The target is a RICIN domain-containing protein from Nocardia.

Target sequence: MAELSEGVYRIVNVGTGHVLALDSADQVTVVGEASVEDGWQHWLLSSAPEFGGGIWYITNGRTGTRLGLGDGLVSEGVHVECSGTPMGWQISTDEVHPARYRIAVWPAAEFVLALPGHEIGTEQIGLTRYAATSDIQQWQFHRP

Starting binder sequence: NSKKSRRKLAVLDDGKRTSFEKEGDIIRLKYEDEEEVIEATLNMDSEDDKMLVKYLAMEGRREGGKKEIIKALKDPEKRKELVEELKRR

The predicted pose of the binder on its target:
């Protein structure tokens, strides 16, 4: 099992090439954007030991707020945000492509981060059910 | 104490409801559908239970998996058998 280290990353959606970003205008909405070199697209991965091994906090580099869900409800299409109670994320490698990862709700790991509306012009990051062949729920972690 | 000691980790509600709450070292699991309500707990101070929560998170991703596993965790014999199986891996 490949293991990420703590640190700052740019998190790139395999299916779209867009990068996970916090919207600078409202500092809450999480979107996919074309790559630029700024801290709105930088995310700190840090261990979340209170949930057990392999669980991470994902923190925005500009605001220091953590990726999460507003009210904890988990379903298809729910959008993530940087507000409210911080949330642990399970990050695991794809079974076929070891350099690709999924970012799952802990412990409801059947729901993962994706960019589901990209083909219809919406860039907001949301949850989709795990699907082994879906590139829009696969991510690569690059050091800035 | 007026502050809540329990924290929601996740609530799934897609025609059936699964919730995960944390209180100190305890994770409380609840699954509910039209026919039954199933509850179990895991203690993060327990090495066996740490192994079980990892199993639940990974193997519970498949359709129906969380229900199946939470049901097994409620049954002391099945819970013990699962722990023994995971230790052999």
């Amino acid at each position: 099992m490949a293991e990420l280290s703590e640190g700052v990353y740019r998190i790139v959606n395999v299916g779209t090439g867009h990068v996970l970003a916090l919207d600078s205008a409202d500092q809450v909405t999480v979107v996919g954007e074309a790559s630029v070199e700024d801290g709105w697209q930088h995310w700190l991965l840090s261990s979340a030991p209170e949930f057990g091994g392999g669980i991470w906090y994902i923190t925005n580099g500009r605001t220091g707020t953590r990726l999460g869900l507003g009210d904890g409800l988990v379903s298809e299409g729910v959008h993530v945000e940087c507000s409210g109670t911080p949330m642990g994320w399970q990050i695991s490698t794809d079974e076929v492509h070891p350099a690709r990862y999924r970012i799952a709700v802990w412990p409801a790991a059947e729901f993962v981060l994706a960019l589901p509306g990209h083909e219809i012009g919406t860039e907001q990051i949301g949850l989709t059910r795990y699907a082994a062949t879906s590139d829009i729920q696969q991510w690569q972690f690059h050091r800035p | 104490n007026s502050k809540k000691s329990r924290r929601k980790l996740a609530v799934l509600d897609d025609g059936k409801r699964t919730s995960f709450e944390k209180e100190g070292d305890i994770i409380r699991l609840k699954y509910e559908d039209e026919e039954e309500v199933i509850e179990a707990t895991l203690n993060m101070d327990s090495e066996d239970d740490k192994m079980l929560v990892k199993y639940l998170a990974m193997e519970g991703r498949r359709e129906g998996g969380k229900k199946e596993i939470i049901k097994a965790l409620k049954d002391p014999e099945k819970r013990k058998e699962l722990v023994e199986e995971l230790k052999r891996r």

All structures and effects reported here are computed predictions, not measurements.

## Variant 1

After Ala57→Trp, the binder is predicted to bind more loosely than the starting design, which remains the lead. Ala57, in helix 1, rests against target Trp106 and Pro107. With tryptophan there, the binder cannot be placed reliably, which suggests too little room for the ring.

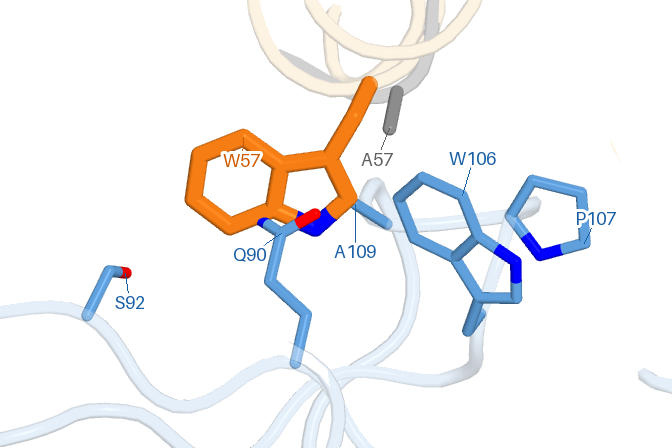
Ala57→Trp overlaid on the earlier pose, with the old side chain gray, the new one orange and target residues including Trp106 and Pro107 blue. Only one of the repeated predictions is pictured each time, with dashes for its possible hydrogen bonds; some don't hold up in repeat predictions, and the text doesn't count them.

## Variant 2

Against the current lead, Arg7→Tyr is predicted to give a far better binder. In strand 1, arginine lies against target Thr85 and hydrogen-bonds to the Pro86 backbone. Tyrosine instead meets target Phe51, Met87 and Trp106 and bonds to the Trp106 backbone, so this nonpolar patch plausibly suits an aromatic ring.

The pose shifts, and the backbone bond to target Gly72 passes from binder Val11 to Ala10. This variant becomes the lead.

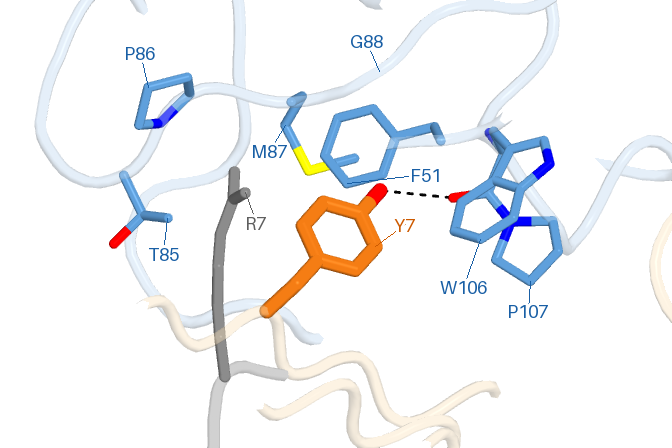
Arg7→Tyr with target Phe51, Thr85, Pro86, Met87 and Trp106.

## Variant 3

The Leu9→Trp, Val11→Arg and Gly60→Lys variant is expected to bind much less strongly than the lead. In strand 1, Leu9 contacts target Val74 and Met87, and Val11 contacts target Val74 and Phe111. Added bulk and charge may disrupt this nonpolar packing, but no dependable pose emerges.

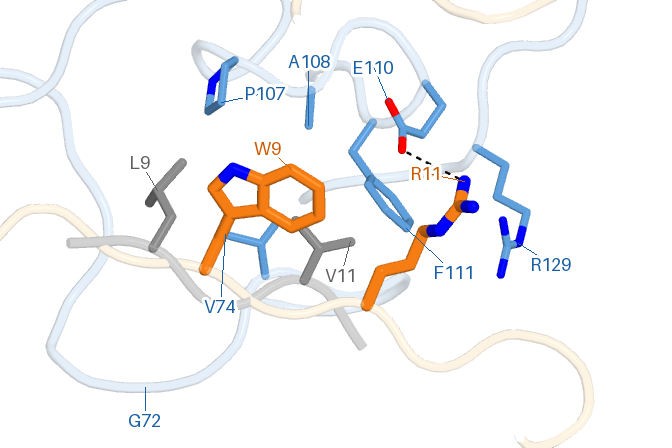
Leu9→Trp and Val11→Arg with target Gly72, Val74 and Phe111.

## Variant 4

After Arg6→Pro, Leu9→Arg, Asp13→Leu and Lys66→Arg, modelled binding is far looser, and the lead stands. Binder Arg9 gives up leucine's packing against target Val74 and Met87, Leu13 cannot keep the salt bridge to target Arg129, and Tyr7 leaves target Trp106. Binder Arg66 preserves the bridge to target Glu110, making the strand 1 losses the likelier cause.

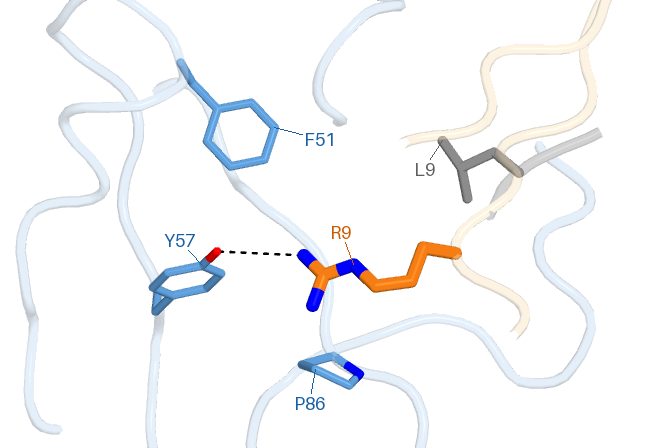
Leu9→Arg near target Phe51 and Pro86, with the old binder overlaid on the new pose.

## Variant 5

Against the current lead, Arg6→Gly, Val11→Glu, Asp13→Asn and Arg61→Glu are predicted to give a far poorer binder. No reliable pose results. The swaps remove the charge that pairs with target Arg129 and put acids where the lead touches target Val74, Phe111 and Glu110. Charge burial and repulsion could both contribute.

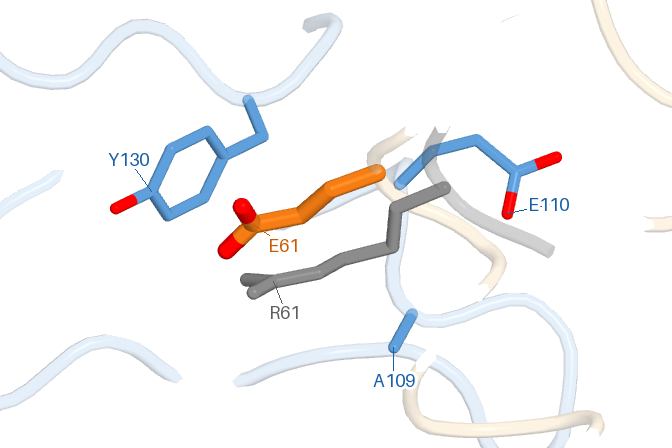
Arg61→Glu overlaid on the earlier pose, with target Ala109, Glu110 and Tyr130.

## Variant 6

The Asp13→Glu, Phe20→Tyr, Met44→Gly and Arg61→Phe variant is expected to bind more strongly and becomes the lead. Binder Glu13 keeps the salt bridge to target Arg129 without aspartate's close approach to target Glu110, which may ease repulsion. Binder Tyr20 and Phe61 retain their predecessors' partners, while Gly44 sheds only marginal contacts. No single swap can be credited.

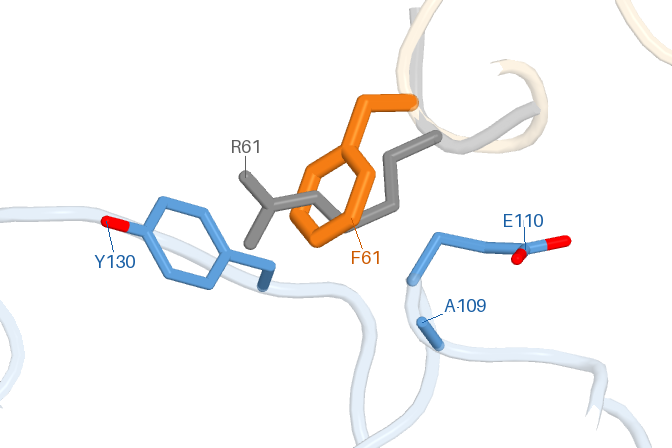
Arg61→Phe with target Ala109, Glu110 and Tyr130.

## Variant 7

After Val53→Met, Lys54→Ala and Phe61→Arg, all in helix 1, the binder is predicted to bind tighter. The longer Met53 reaches target Pro107 as well as Trp106, which Ala54 only grazes. The restored Arg61 still lies along target Ala109, Glu110 and Tyr130, and adds backbone-mediated hydrogen bonds with target Ala109 and Arg129.

Binder Ser5 gains target Glu50 and Phe51, while Tyr7 trades target Met87 and its hydrogen bonds for Pro107. Packing and polar contacts may both contribute, and all three swaps carry forward.

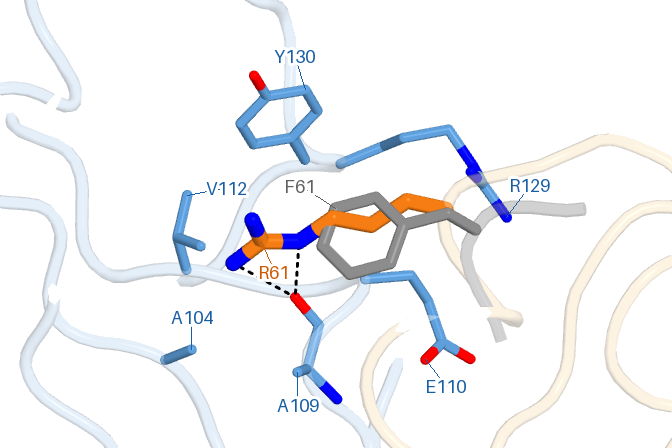
Phe61→Arg with target Ala109, Glu110, Arg129 and Tyr130.

## Variant 8

Against the current lead, Arg6→Phe, Tyr7→Ile, Ala10→Ile and Met58→Asp give a poorer predicted binder. Binder Ile7 loses the ring's contacts with target Phe51 and Pro107, a plausible cost, and helix 1 loses backbone bonds to target Ala109 and Arg129. Binder Ile10 keeps its backbone pairing.

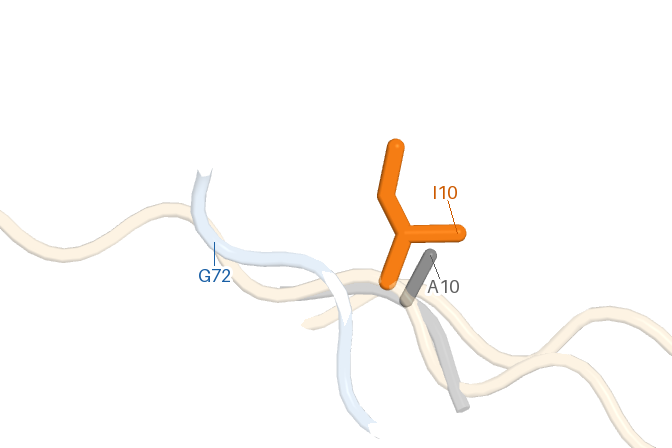
Ala10→Ile with target Gly72.

## Variant 9

The Val11→Glu, Glu13→Gln and Tyr20→Arg variant is expected to bind much less strongly than the lead. Its pose is uncertain. Charges replace side chains that cover target Val74, Phe111 and Pro107, while neutral glutamine cannot form a salt bridge with target Arg129. Any of these could matter.

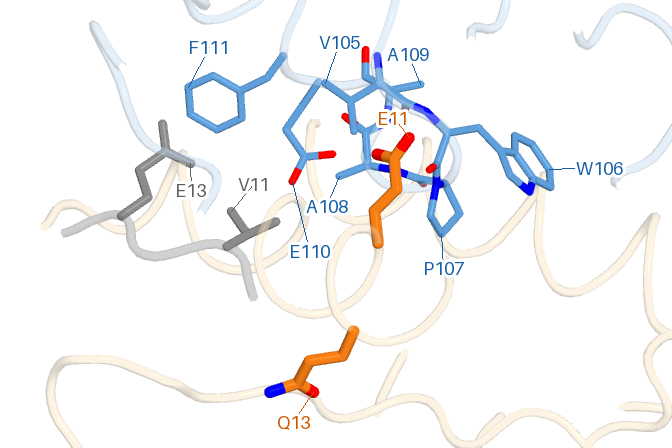
Val11→Glu and Glu13→Gln overlaid on the earlier pose, with target Ala108, Glu110 and Phe111.

## Variant 10

After Ala10→Thr, Tyr20→Glu and Ala57→Met, predicted binding is far looser than the lead's, with no trustworthy pose. Binder Tyr20 and Ala57 both adjoin target Pro107 in the lead. Glutamate may suit that nonpolar ring poorly, and methionine may crowd position 57, as tryptophan appears to.

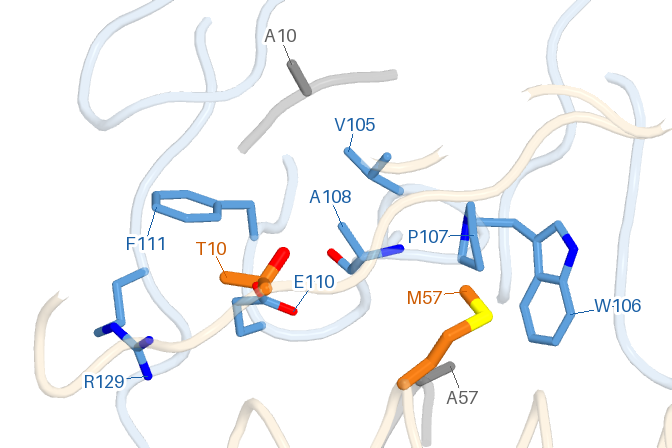
Ala57→Met and Ala10→Thr overlaid on the earlier pose, with target Trp106, Pro107 and Phe111.

## Variant 11

Against the current lead, Ser5→Phe, Val11→Ile, Met58→Ser and Gly60→Arg are predicted to give a far poorer binder. Binder Ile11 keeps target Phe111 but exchanges Val74 for Ala108, and neighbouring Leu12 loses its bond to target Ser75. Binder Arg60 reaches target Tyr130 but forfeits glycine's backbone bond to Arg129. Both sites may tolerate extra bulk poorly.

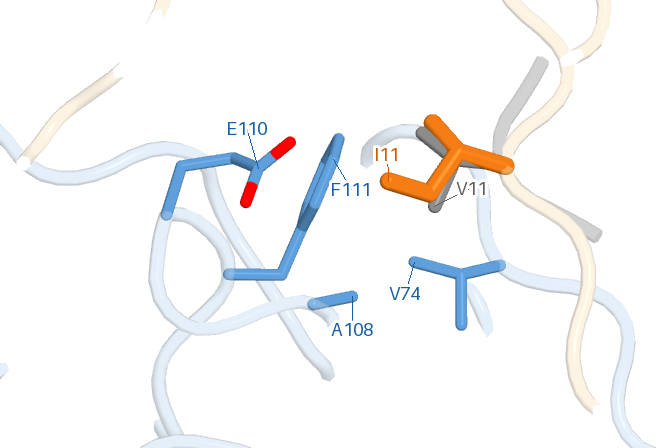
Val11→Ile with target Val74, Ala108 and Phe111.

## Variant 12

The Tyr7→Phe, Leu52→Phe and Arg61→Tyr variant is expected to bind much less strongly than the lead. It cannot be placed with confidence. Losing arginine's bond to target Ala109 may matter, but variant 6 accommodates a ring at position 61. Binder Leu52 has no stable target contact, and the cause remains unresolved.

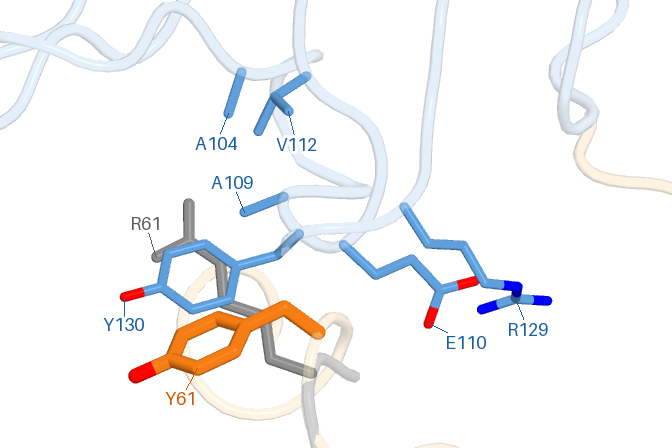
Arg61→Tyr with target Ala109, Glu110, Arg129 and Tyr130.

## Variant 13

After Ser5→Asn, Leu12→Glu, Ile26→Val and Lys80→Arg, modelled binding is looser than the lead's. Binder Leu12 rests on target Leu73 and bonds through its backbone to target Val74 and Ser75, whereas Glu12 merely brushes Val74, suggesting that the strand loosens. Binder Asn5 loses target Phe51, and positions 26 and 80 make no lasting target contact.

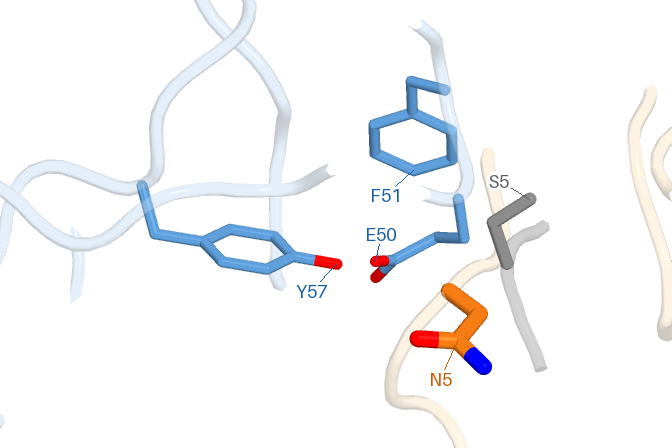
Ser5→Asn with target Glu50, Phe51 and Tyr57.

## Variant 14

Against the current lead, Ser5→Met, Ala10→Ile and Ser19→Thr leave predicted binding about unchanged and are not kept. Binder Ile10 still pairs with target Gly72 and Val74, probably because those bonds need only its backbone. Binder Met5 retains target Phe51, and position 19 stays off the interface.

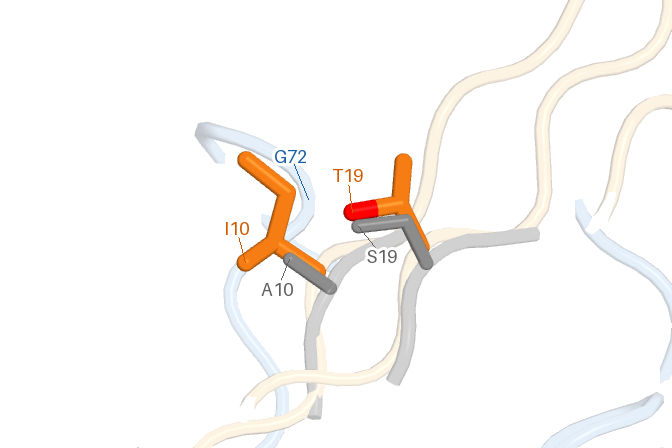
Ala10→Ile and Ser19→Thr with target Gly72.

## Variant 15

The Ala54→Leu variant is expected to bind less strongly than the lead. Alanine grazes target Trp106, and leucine only grazes target Gln90. Further away, binder Ser5 loses target Glu50 and Phe51, and Tyr7 loses target Pro107, so the larger side chain may alter how the binder sits.

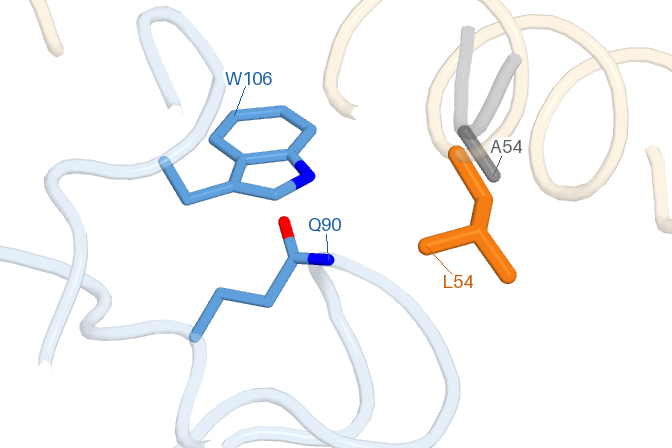
Ala54→Leu with target Gln90 and Trp106.

## Variant 16

After Ser2→Lys, Leu12→Glu, Ser19→Glu and Lys66→Ala, predicted binding is far looser than the lead's. Binder Glu12 again loses leucine's packing and backbone bonds, and Ala66 in helix 2 drops the salt bridge to target Glu110. A new bridge from binder Lys2 to target Glu50 apparently cannot compensate.

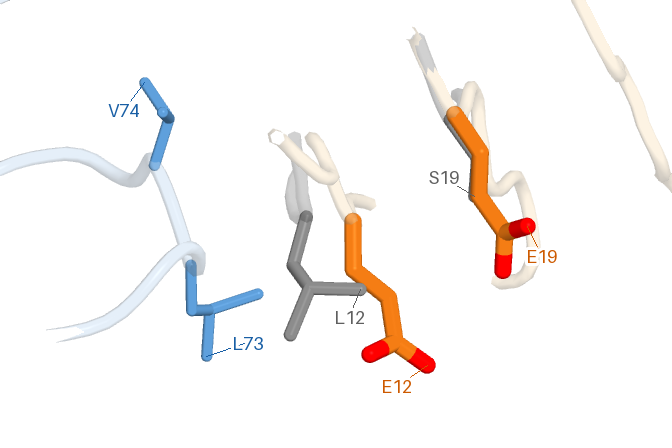
Leu12→Glu and Ser19→Glu with target Leu73 and Val74.

## Variant 17

Against the current lead, Ser5→Leu is predicted to leave binding much as it is, and is not kept. This loop position loses target Glu50 and Phe51, and binder Ala57 loses its backbone bond to target Ala109. Those contacts therefore seem dispensable, which weakens the Ser5 losses as an explanation for variant 15.

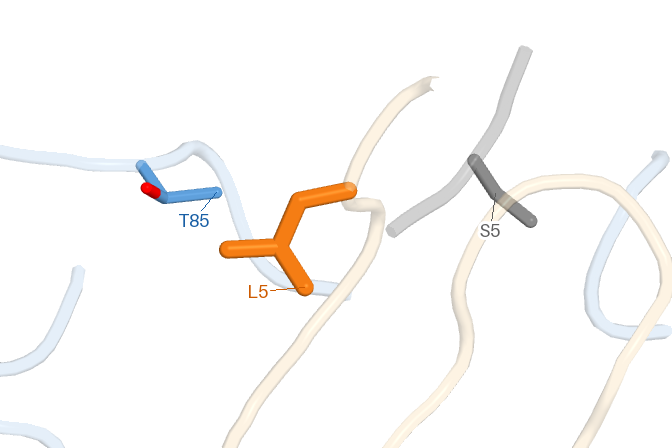
Ser5→Leu near target Thr85, with the old binder overlaid on the new pose.

## Variant 18

The Ser2→His, Glu13→Met, Tyr20→Ile and Ala54→Val variant is expected to bind much less strongly than the lead. Binder Met13 touches target Phe111 and Arg129 but cannot form the salt bridge. Binder Ile20 keeps target Pro107 and Val54 meets target Trp106, so the missing charge is a reasonable suspect, though it is not isolated.

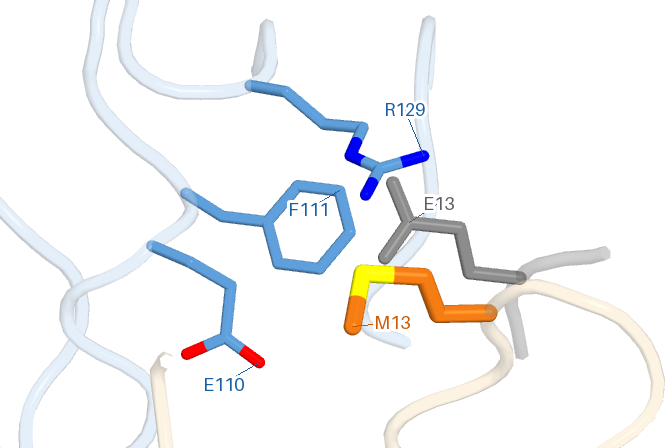
Glu13→Met with target Glu110, Phe111 and Arg129.

## Variant 19

After Arg6→Pro, Glu13→Asp and Met58→Arg, modelled binding is far looser than the lead's. The shorter Asp13 keeps the bridge to target Arg129 but loses target Phe111, and proline may constrain the loop before strand 1. Binder positions 6 and 58 lose only faint contacts, so the size of the drop is not fully explained.

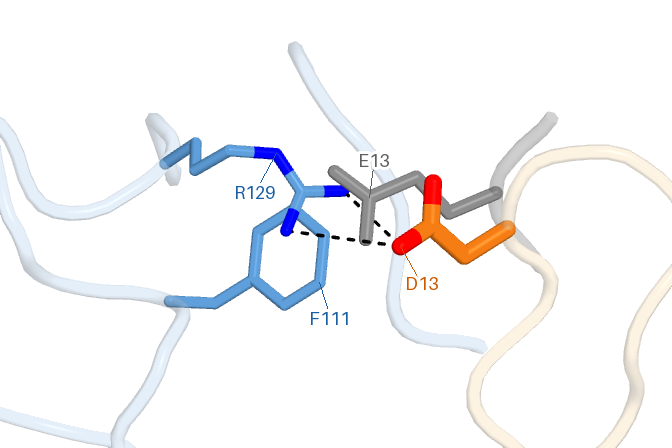
Glu13→Asp with target Phe111 and Arg129.

## What the predictions favor

Variant 7 is the best design overall, with a confidently modelled interface and far better predicted binding than the start. It carries Arg7→Tyr, Asp13→Glu, Phe20→Tyr, Met44→Gly, Val53→Met and Lys54→Ala.

Final binder sequence: NSKKSRYKLAVLEDGKRTSYEKEGDIIRLKYEDEEEVIEATLNGDSEDDKMLMAYLAMEGRREGGKKEIIKALKDPEKRKELVEELKRR

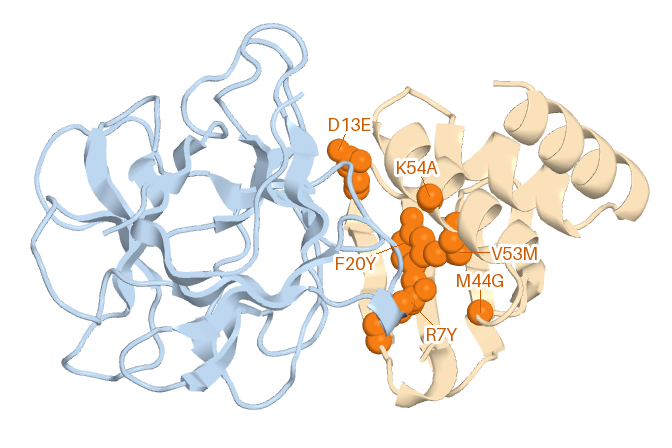
The final complex, with the target pale blue, the binder pale orange and side chains that differ from the start as orange spheres.

The predictions favor a binder strand whose backbone, at positions 10 and 12, bonds to target Gly72, Val74 and Ser75. Along it they favor tyrosine at 7 against target Phe51, the only gain traced to a single swap, and moderately sized nonpolar residues at 9, 11 and 12. Glutamate at 13 appears to supply both the charge for target Arg129 and the reach for target Phe111.

Around target Trp106 and Pro107, the favored binder offers an aromatic ring at 20, methionine at 53 and alanines at 54 and 57. Its Arg61 lies along target Ala109, Glu110 and Tyr130, and its Lys66 pairs with target Glu110. Binder positions 5 and 10 seem tolerant of other side chains.

Single swaps argue against bulk at binder positions 54 and 57. Combined swaps argue, less directly, against charges at 9, 11, 12 and 20, large residues at 60, and the loss of either salt bridge.